Student: The target is a ribonuclease P protein component from unclassified Gammaproteobacteria: MRSSAEFDSVFKTPSEKVHSTSFLVLAKHLSGTPGTLGLVVGKKNIPKAVARNRFKRIVRESFRHLKTRNIDYVVLAKRPPKTETKKTLRRALDDAFLKIAAAGAPDDQ

The starting design is an 81-residue minibinder: DEVEELIKVLAKFVLFFIEEFDDKEDELLNFEYDFEIEDENGKPLFDLTLYFERSSDDGDLYVTAYYNDKGKEREIRLKIQ

The predicted pose of the binder on its target:
């Protein structure tokens, strides 16, 4: 997502949406271009800067581990439940990213 | 100009997805929202901070974006409507 049109496409006509208790993932399958990761984190939802940076780091680690191509992701932080841990968040993110990758075959089209 | 269009898209996106955050429009005001983009390899492409406020002069909603453009800090204030 390097232009306003590409962002608008992910927001208005995503290929997939995955809802979780602590995040929303929007995704758009691309043709022949490397995908990007967008992160949206509101101070209202995660007031402490350390916690916001931790959330972003976990999302980035999950995204890089996935090794997917040709998918734009936008991850929006929600207010986390009190029961959330680093491991539960990471597992939920991994599951969301893998579900999205599996739903759209990463082909050359 | 391209950055201004991106800021408008992001601001509208945050407003449209307030329900996903269990918030109302008034509850988003006077808070900062971090937005960051990175490429497939984790290289930062763009980041900005959005701040939403309602003007006392006209009652309209505005967003102020703070971002760094190649080492130069920039600030732009836009009417969202």
């Amino acid at each position: 997502m390097r232009s306003s049109a590409e962002f608008d496409s992910v927001f208005k006509t995503p290929s997939e949406k995955v809802h979780s208790t602590s995040f929303l993932v929007l995704a758009k399958h691309l043709s022949g271009t490397p995908g990007t990761l967008g992160l949206v984190v509101g101070k209202k939802n995660i007031p402490k800067a350390v916690a916001r940076n931790r959330f972003k780091r976990i999302v980035r680690e999950s995204f890089r581990h996935l090794k997917t191509r040709n998918i734009d992701y936008v991850v929006l932080a929600k207010r986390p439940p009190k029961t959330e841990t680093k491991k539960t968040l990471r597992r939920a993110l991994d599951d969301a990213f893998l579900k999205i990758a599996a739903a759209g075959a990463p082909d050359d089209q | 100009d391209e950055v201004e269009e991106l800021i408008k898209v992001l601001a509208k996106f945050v407003l449209f997805f307030i329900e996903e955050f269990d918030d109302k429009e008034d509850e988003l005001l006077n808070f900062e929202y971090d937005f960051e983009i990175e490429d497939e390899n984790g290289k930062p492409l763009f980041d900005l901070t959005l701040y939403f406020e309602r003007s006392s002069d006209d009652g309209d909603l505005y967003v102020t974006a703070y971002y760094n453009d190649k080492g130069k800090e920039r600030e732009i204030r836009l009417k969202i409507q």

Where does it sit?

Tutor: Its first helix covers the target's F7, F11, L24 and L26. Its first strand pairs with the target's backbone from L37 to K43, placing acidic side chains beside the target's R52, K56, R60 and R64. All structures and binding outcomes here are computed, not measured.

Student: The binder's loop residue K70 makes no lasting target contact. Would K70Y be a predicted step backward?

Tutor: Yes, binding worsens. Y70 makes none either, yet the pose shifts, for reasons the contacts don't reveal.

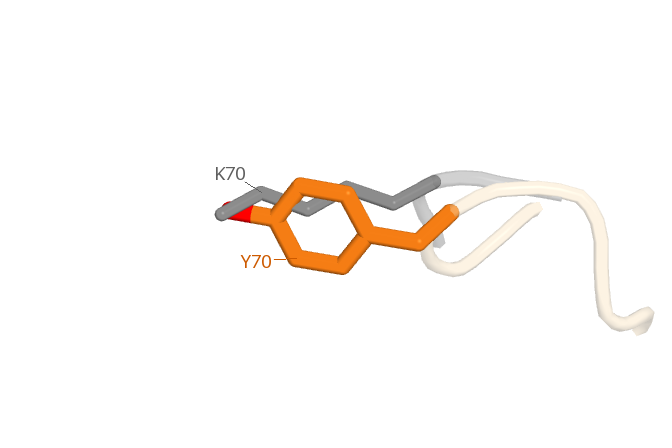
K70Y, with no target residue nearby; close-ups show old side chains in gray, new ones in orange and target residues in blue. Here and below, any dashes link polar atoms that lie close in one sampled model; the text counts only contacts that most of the models share.

Student: V9 touches the target's F7, D8 and F11, D23 its K44, and E38 forms salt bridges with its R60 and R64. Do V9F, D23G and E38K leave predicted binding unchanged?

Tutor: No, it drops sharply, and no reliable pose emerges. Lysine facing arginines may be repelled, though the other mutations could contribute.

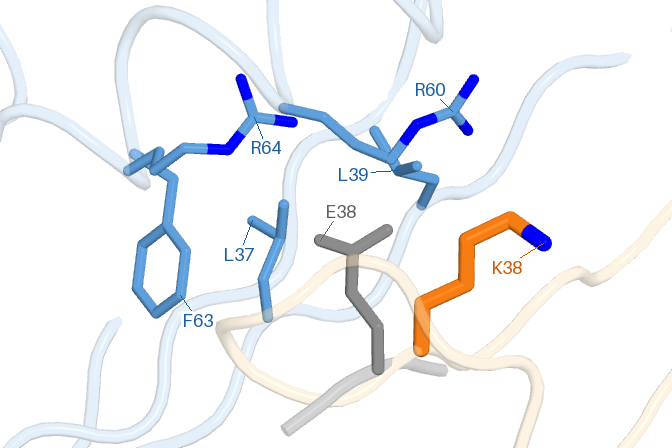
E38K near the target's R60 and R64.

Student: In the helix, E20 hydrogen-bonds to the target's H19 and rests on its L24. Is the binder predicted to be worse after E20D?

Tutor: Yes, it binds worse. D20 loses both contacts and the pose moves, probably because aspartate is too short.

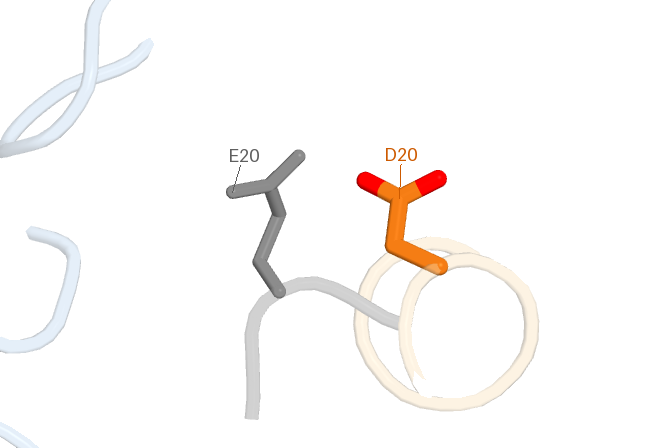
E20D, with no target residue in view.

Student: K8, also helical, has no stable target partner. What is the predicted verdict on K8R: tighter, looser or the same?

Tutor: About the same. R8 keeps the charge and finds no partner either.

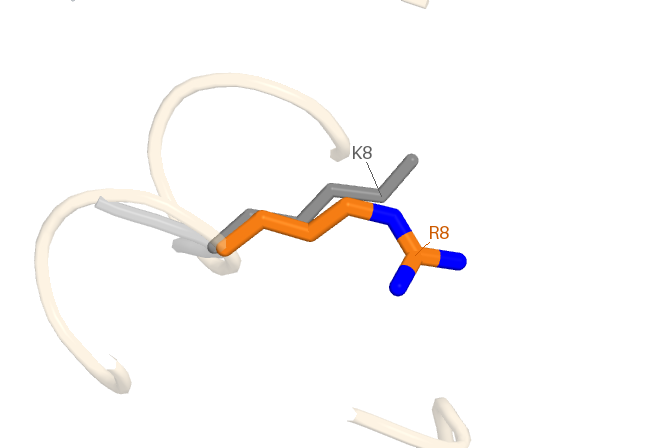
K8R, with no target residue nearby.

Student: F31 touches the target's K44, E40 its P34 and G35, and D69 nothing consistently. Would F31R, E40R and D69L set predicted binding back?

Tutor: Yes, a long way. The pose becomes uncertain, so no contact identifies the cause.

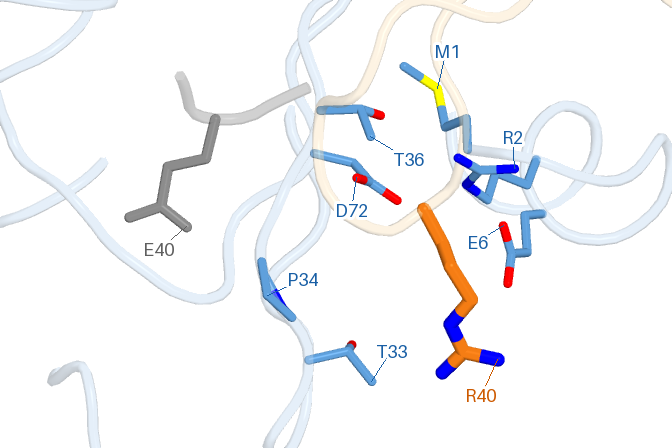
E40R overlaid on the earlier pose, near the target's P34 and T36.

Student: V9 lies against the target's F7, D8 and F11, and F21 against its K78. Do V9W and F21Q leave predicted binding unchanged?

Tutor: No, it goes down. In a different pose, W9 reaches the target's F11, L24, L26 and L76, while Q21 only grazes its T21. Tryptophan's bulk may displace the helix, but losing F21 could matter too.

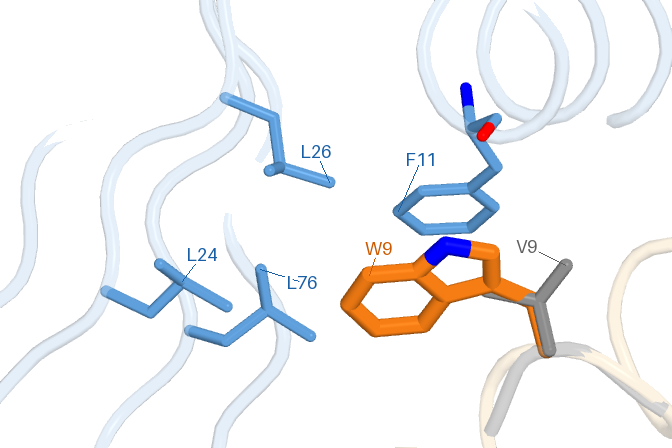
V9W among the target's F11, L24, L26 and L76.

Student: E5 brushes the target's S4, E20 bonds to its H19, and F31 meets its K44. Is the binder expected to be worse after E5R, E20D and F31R?

Tutor: Yes, it binds worse, in another pose. R5 pairs with the target's D8 but nears its K12, and R31 sits by its K44, so like charges may repel. D20 is again unattached, and E20D hurts even alone.

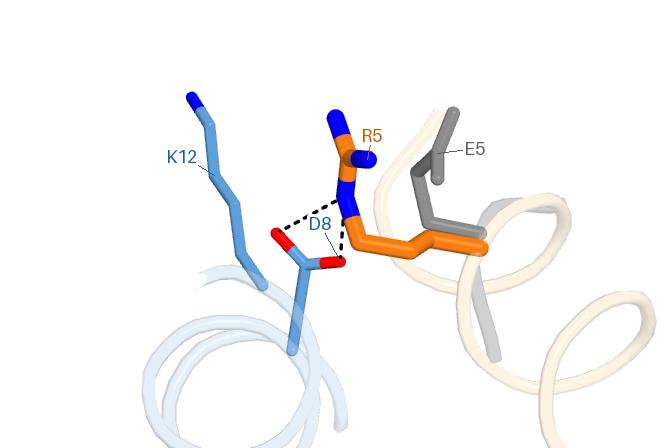
E5R beside the target's D8 and K12.

Student: Besides V9 and F21, on the target's F7 patch and K78 respectively, there is D34, bridging to its R52 and K56. What is the predicted verdict on V9I, F21G and D34H?

Tutor: Much looser, without a dependable pose. Histidine gives up the negative charge and glycine may destabilize the helix, but their effects can't be separated.

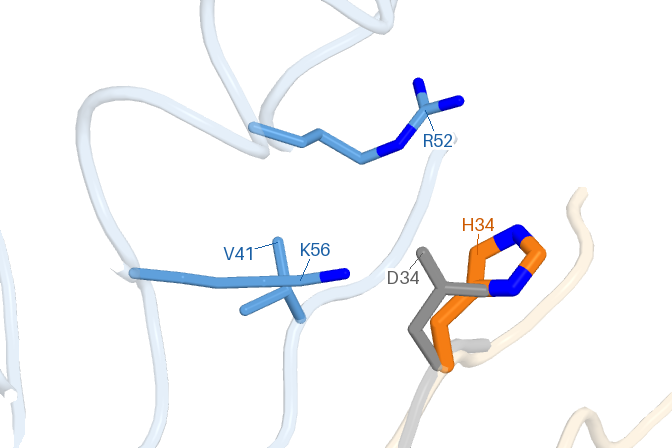
D34H overlaid on the earlier pose, by the target's V41, R52 and K56.

Student: V14 has no regular target contact, F17 touches the target's L24, and D23 its K44. Would V14L, F17R and D23E be a predicted step backward?

Tutor: Yes, a large one. The pose shifts and none of the new residues holds a contact. Replacing a hydrophobic ring with a charge is one plausible cause.

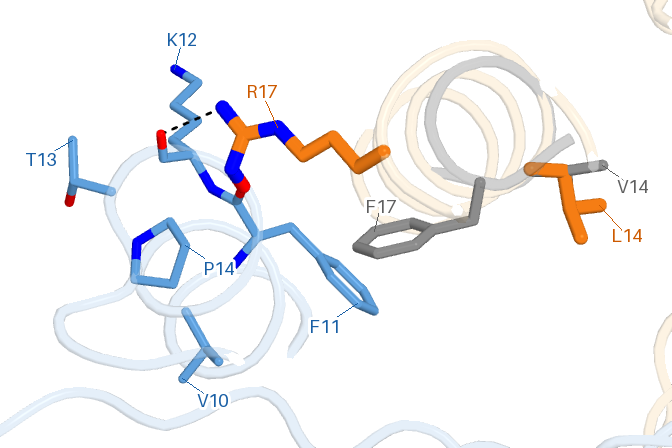
F17R and V14L, with the target's V10 through P14.

Student: E40, in the loop after the first strand, touches the target's P34 and bonds to its G35 backbone. Does E40R alone leave predicted binding unchanged?

Tutor: No, it goes up, and this variant becomes the current lead. R40 hydrogen-bonds to the target's backbone at F63 and L66 and lies against its P34, G35, F63 and R69. Those bonds apparently outweigh the like charge of R69. The earlier setback involving E40R therefore probably needed F31R or D69L.

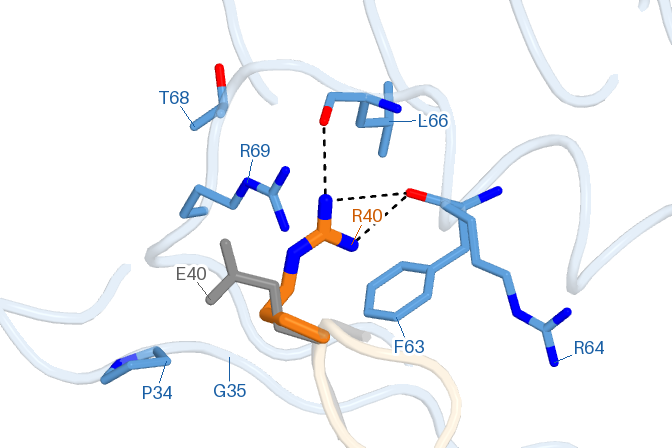
E40R near the target's F63, L66 and R69.

Student: R40 now makes those bonds, F21 touches the target's K78, and L45 skims its R2 and T36. Is the binder predicted to be worse than the current lead after F21S, R40N and L45W?

Tutor: Yes, far worse, with no trustworthy pose. Asparagine probably lacks arginine's reach, though it isn't tested alone.

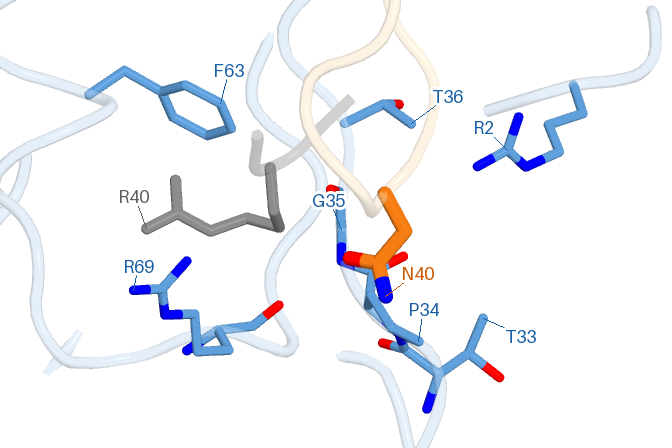
R40N overlaid on the earlier pose, near the target's G35, F63 and R69.

Student: L6 sits on the target's S4 and F7, F21 on its K78, and D39 lightly meets its R2, G35, T36 and F63. What is the predicted verdict on L6H, F21L and D39G?

Tutor: Far looser, and the pose is unresolved. Polar histidine may suit the target's F7 poorly, but any of these mutations could be responsible.

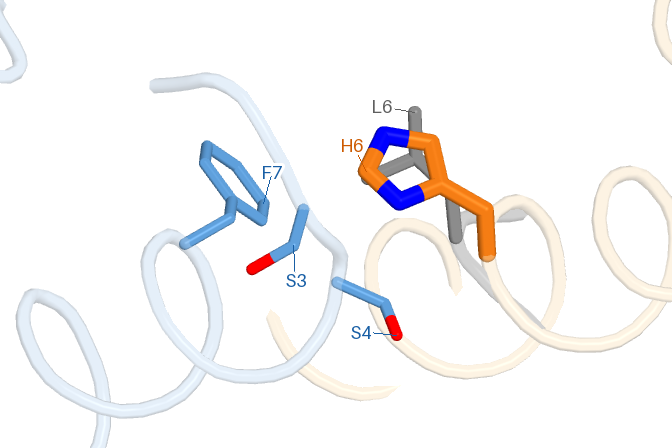
L6H beside the target's S3, S4 and F7.

Student: On the first strand, D34 bridges to the target's R52 and K56, and I37 touches its F7. Would D34E and I37F be a predicted step backward?

Tutor: No, a step forward, and both enter the current lead. E34 keeps the bridges and leans on the target's R52, while F37 contacts its F7 and G38. The binder's E32 also gains a salt bridge to the target's K43. A longer acid, a larger hydrophobic side chain or both may improve the fit.

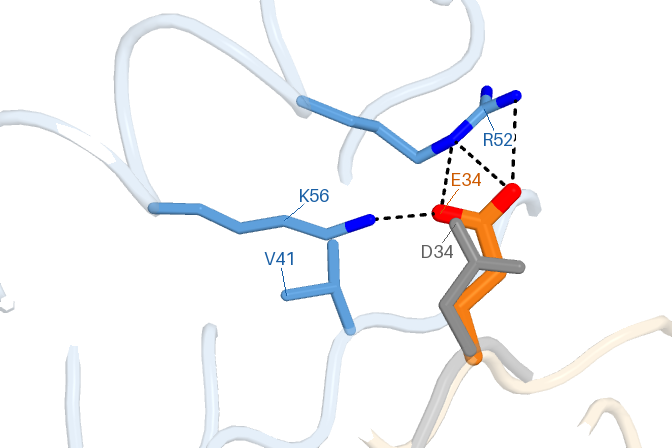
D34E with the target's V41, R52 and K56.

Student: E32 has that bridge, and D39 just brushes the target around G35. Do E32S and D39N leave predicted binding unchanged?

Tutor: Yes, essentially, so the current lead stays. S32 loses the bridge but keeps its backbone bond to the target's K43, and N39 remains peripheral. The bridge looks dispensable, though a new one from the binder's D22 to the target's K44 may compensate.

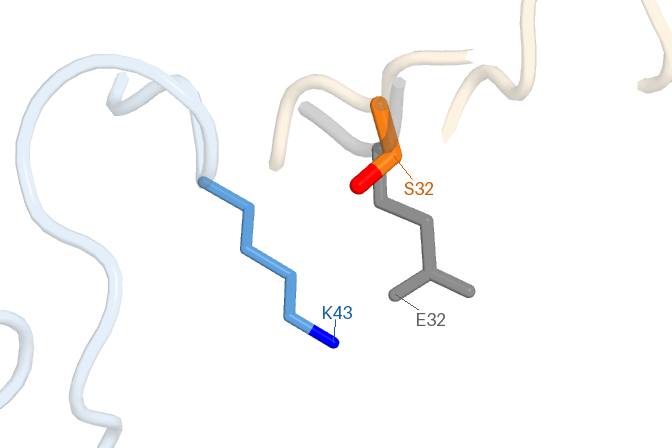
E32S beside the target's K43.

Student: F13 contacts the target's F11, L26 and L76, D39 grazes its G35 region, and N41 hydrogen-bonds to its R69. Is the binder expected to be worse after F13M, D39Q and N41E?

Tutor: Yes, it binds worse. M13 retains only the target's F11, Q39 stays marginal, and E41 bridges to the target's R69. The lost aromatic packing seems the likeliest cause.

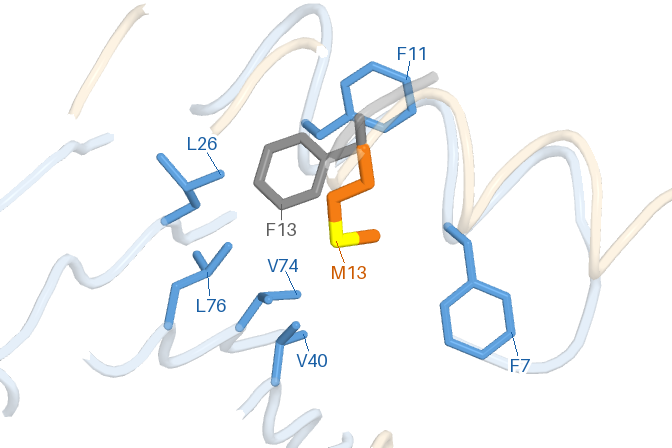
F13M near the target's F11, L26 and L76.

Student: K8 in the helix, F46 in the second strand and L61 in the third all lack steady target contacts. What is the predicted verdict on K8R, F46L and L61Y?

Tutor: Tighter, and all join the current lead. L46 touches the target's F7, as R8 and Y61 stay out of contact, and the binder's F37 gains the target's M1. K8R alone changed little earlier, so repacking through F46L or L61Y is a reasonable guess.

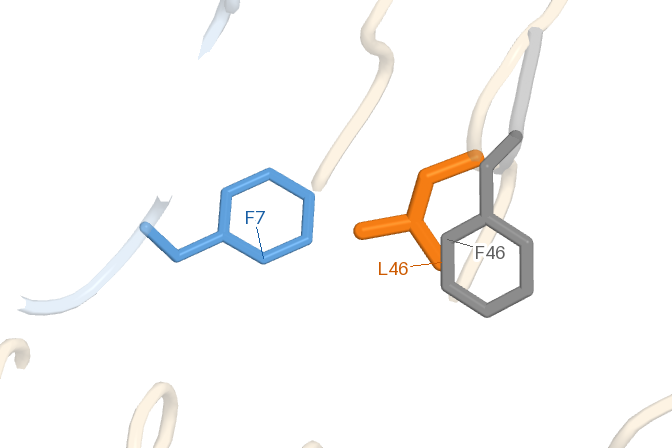
F46L beside the target's F7.

Student: V9 now touches the target's D8 and F11. Would V9L be a predicted step backward?

Tutor: No, more like standing still, so V9 stays. L9 adds the target's S4 and F7, but the binder's L6 loses that S4 contact, perhaps an even trade.

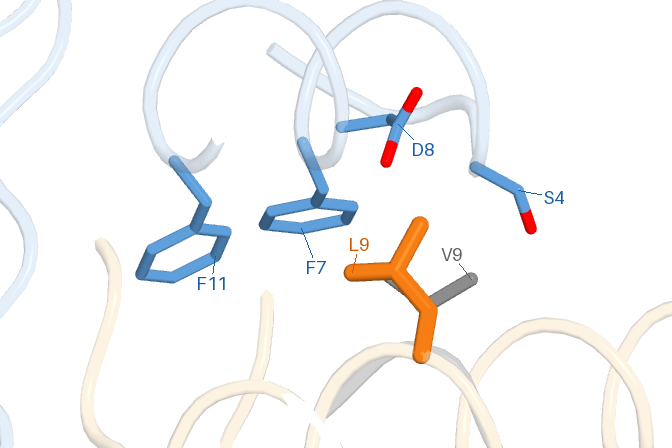
V9L among the target's S4, F7, D8 and F11.

Student: Which design is best overall?

Tutor: The one carrying K8R, D34E, I37F, E40R, F46L and L61Y, predicted to bind far better than the start, with a confidently modelled interface: DEVEELIRVLAKFVLFFIEEFDDKEDELLNFEYEFEFEDRNGKPLLDLTLYFERSSDDGDYYVTAYYNDKGKEREIRLKIQ

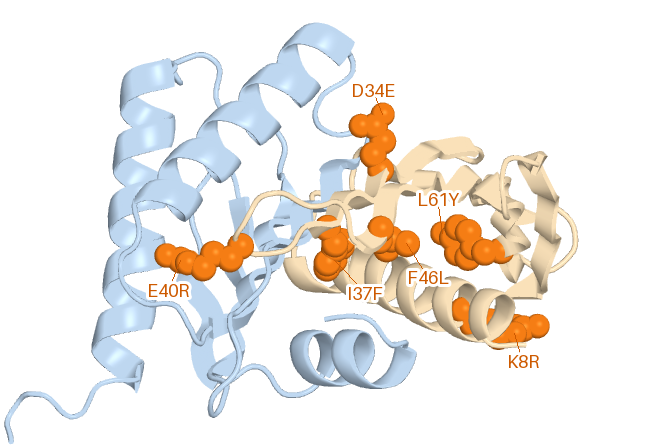
The final complex, with the target pale blue, the binder pale orange and changed side chains as orange spheres.

Student: What does this target want from a binder?

Tutor: The predictions favor a strand paired with its backbone, with acids at binder positions 34, 36 and 38 facing its R52, K56, R60 and R64. They favor hydrophobic cover for its F7, F11, L24, L26 and L76, supplied by the binder's L6, L10, F13, F17, F21, F37 and L46, with valine or leucine at 9. Single mutations support arginine at 40, reaching the target's backbone, and glutamate over aspartate at 20.

Combined mutations suggest, less firmly, avoiding loss of the acids at 34 and 38, loss of the helix's phenylalanines, aromatic bulk at 9, and arginine at 31 beside the target's K44.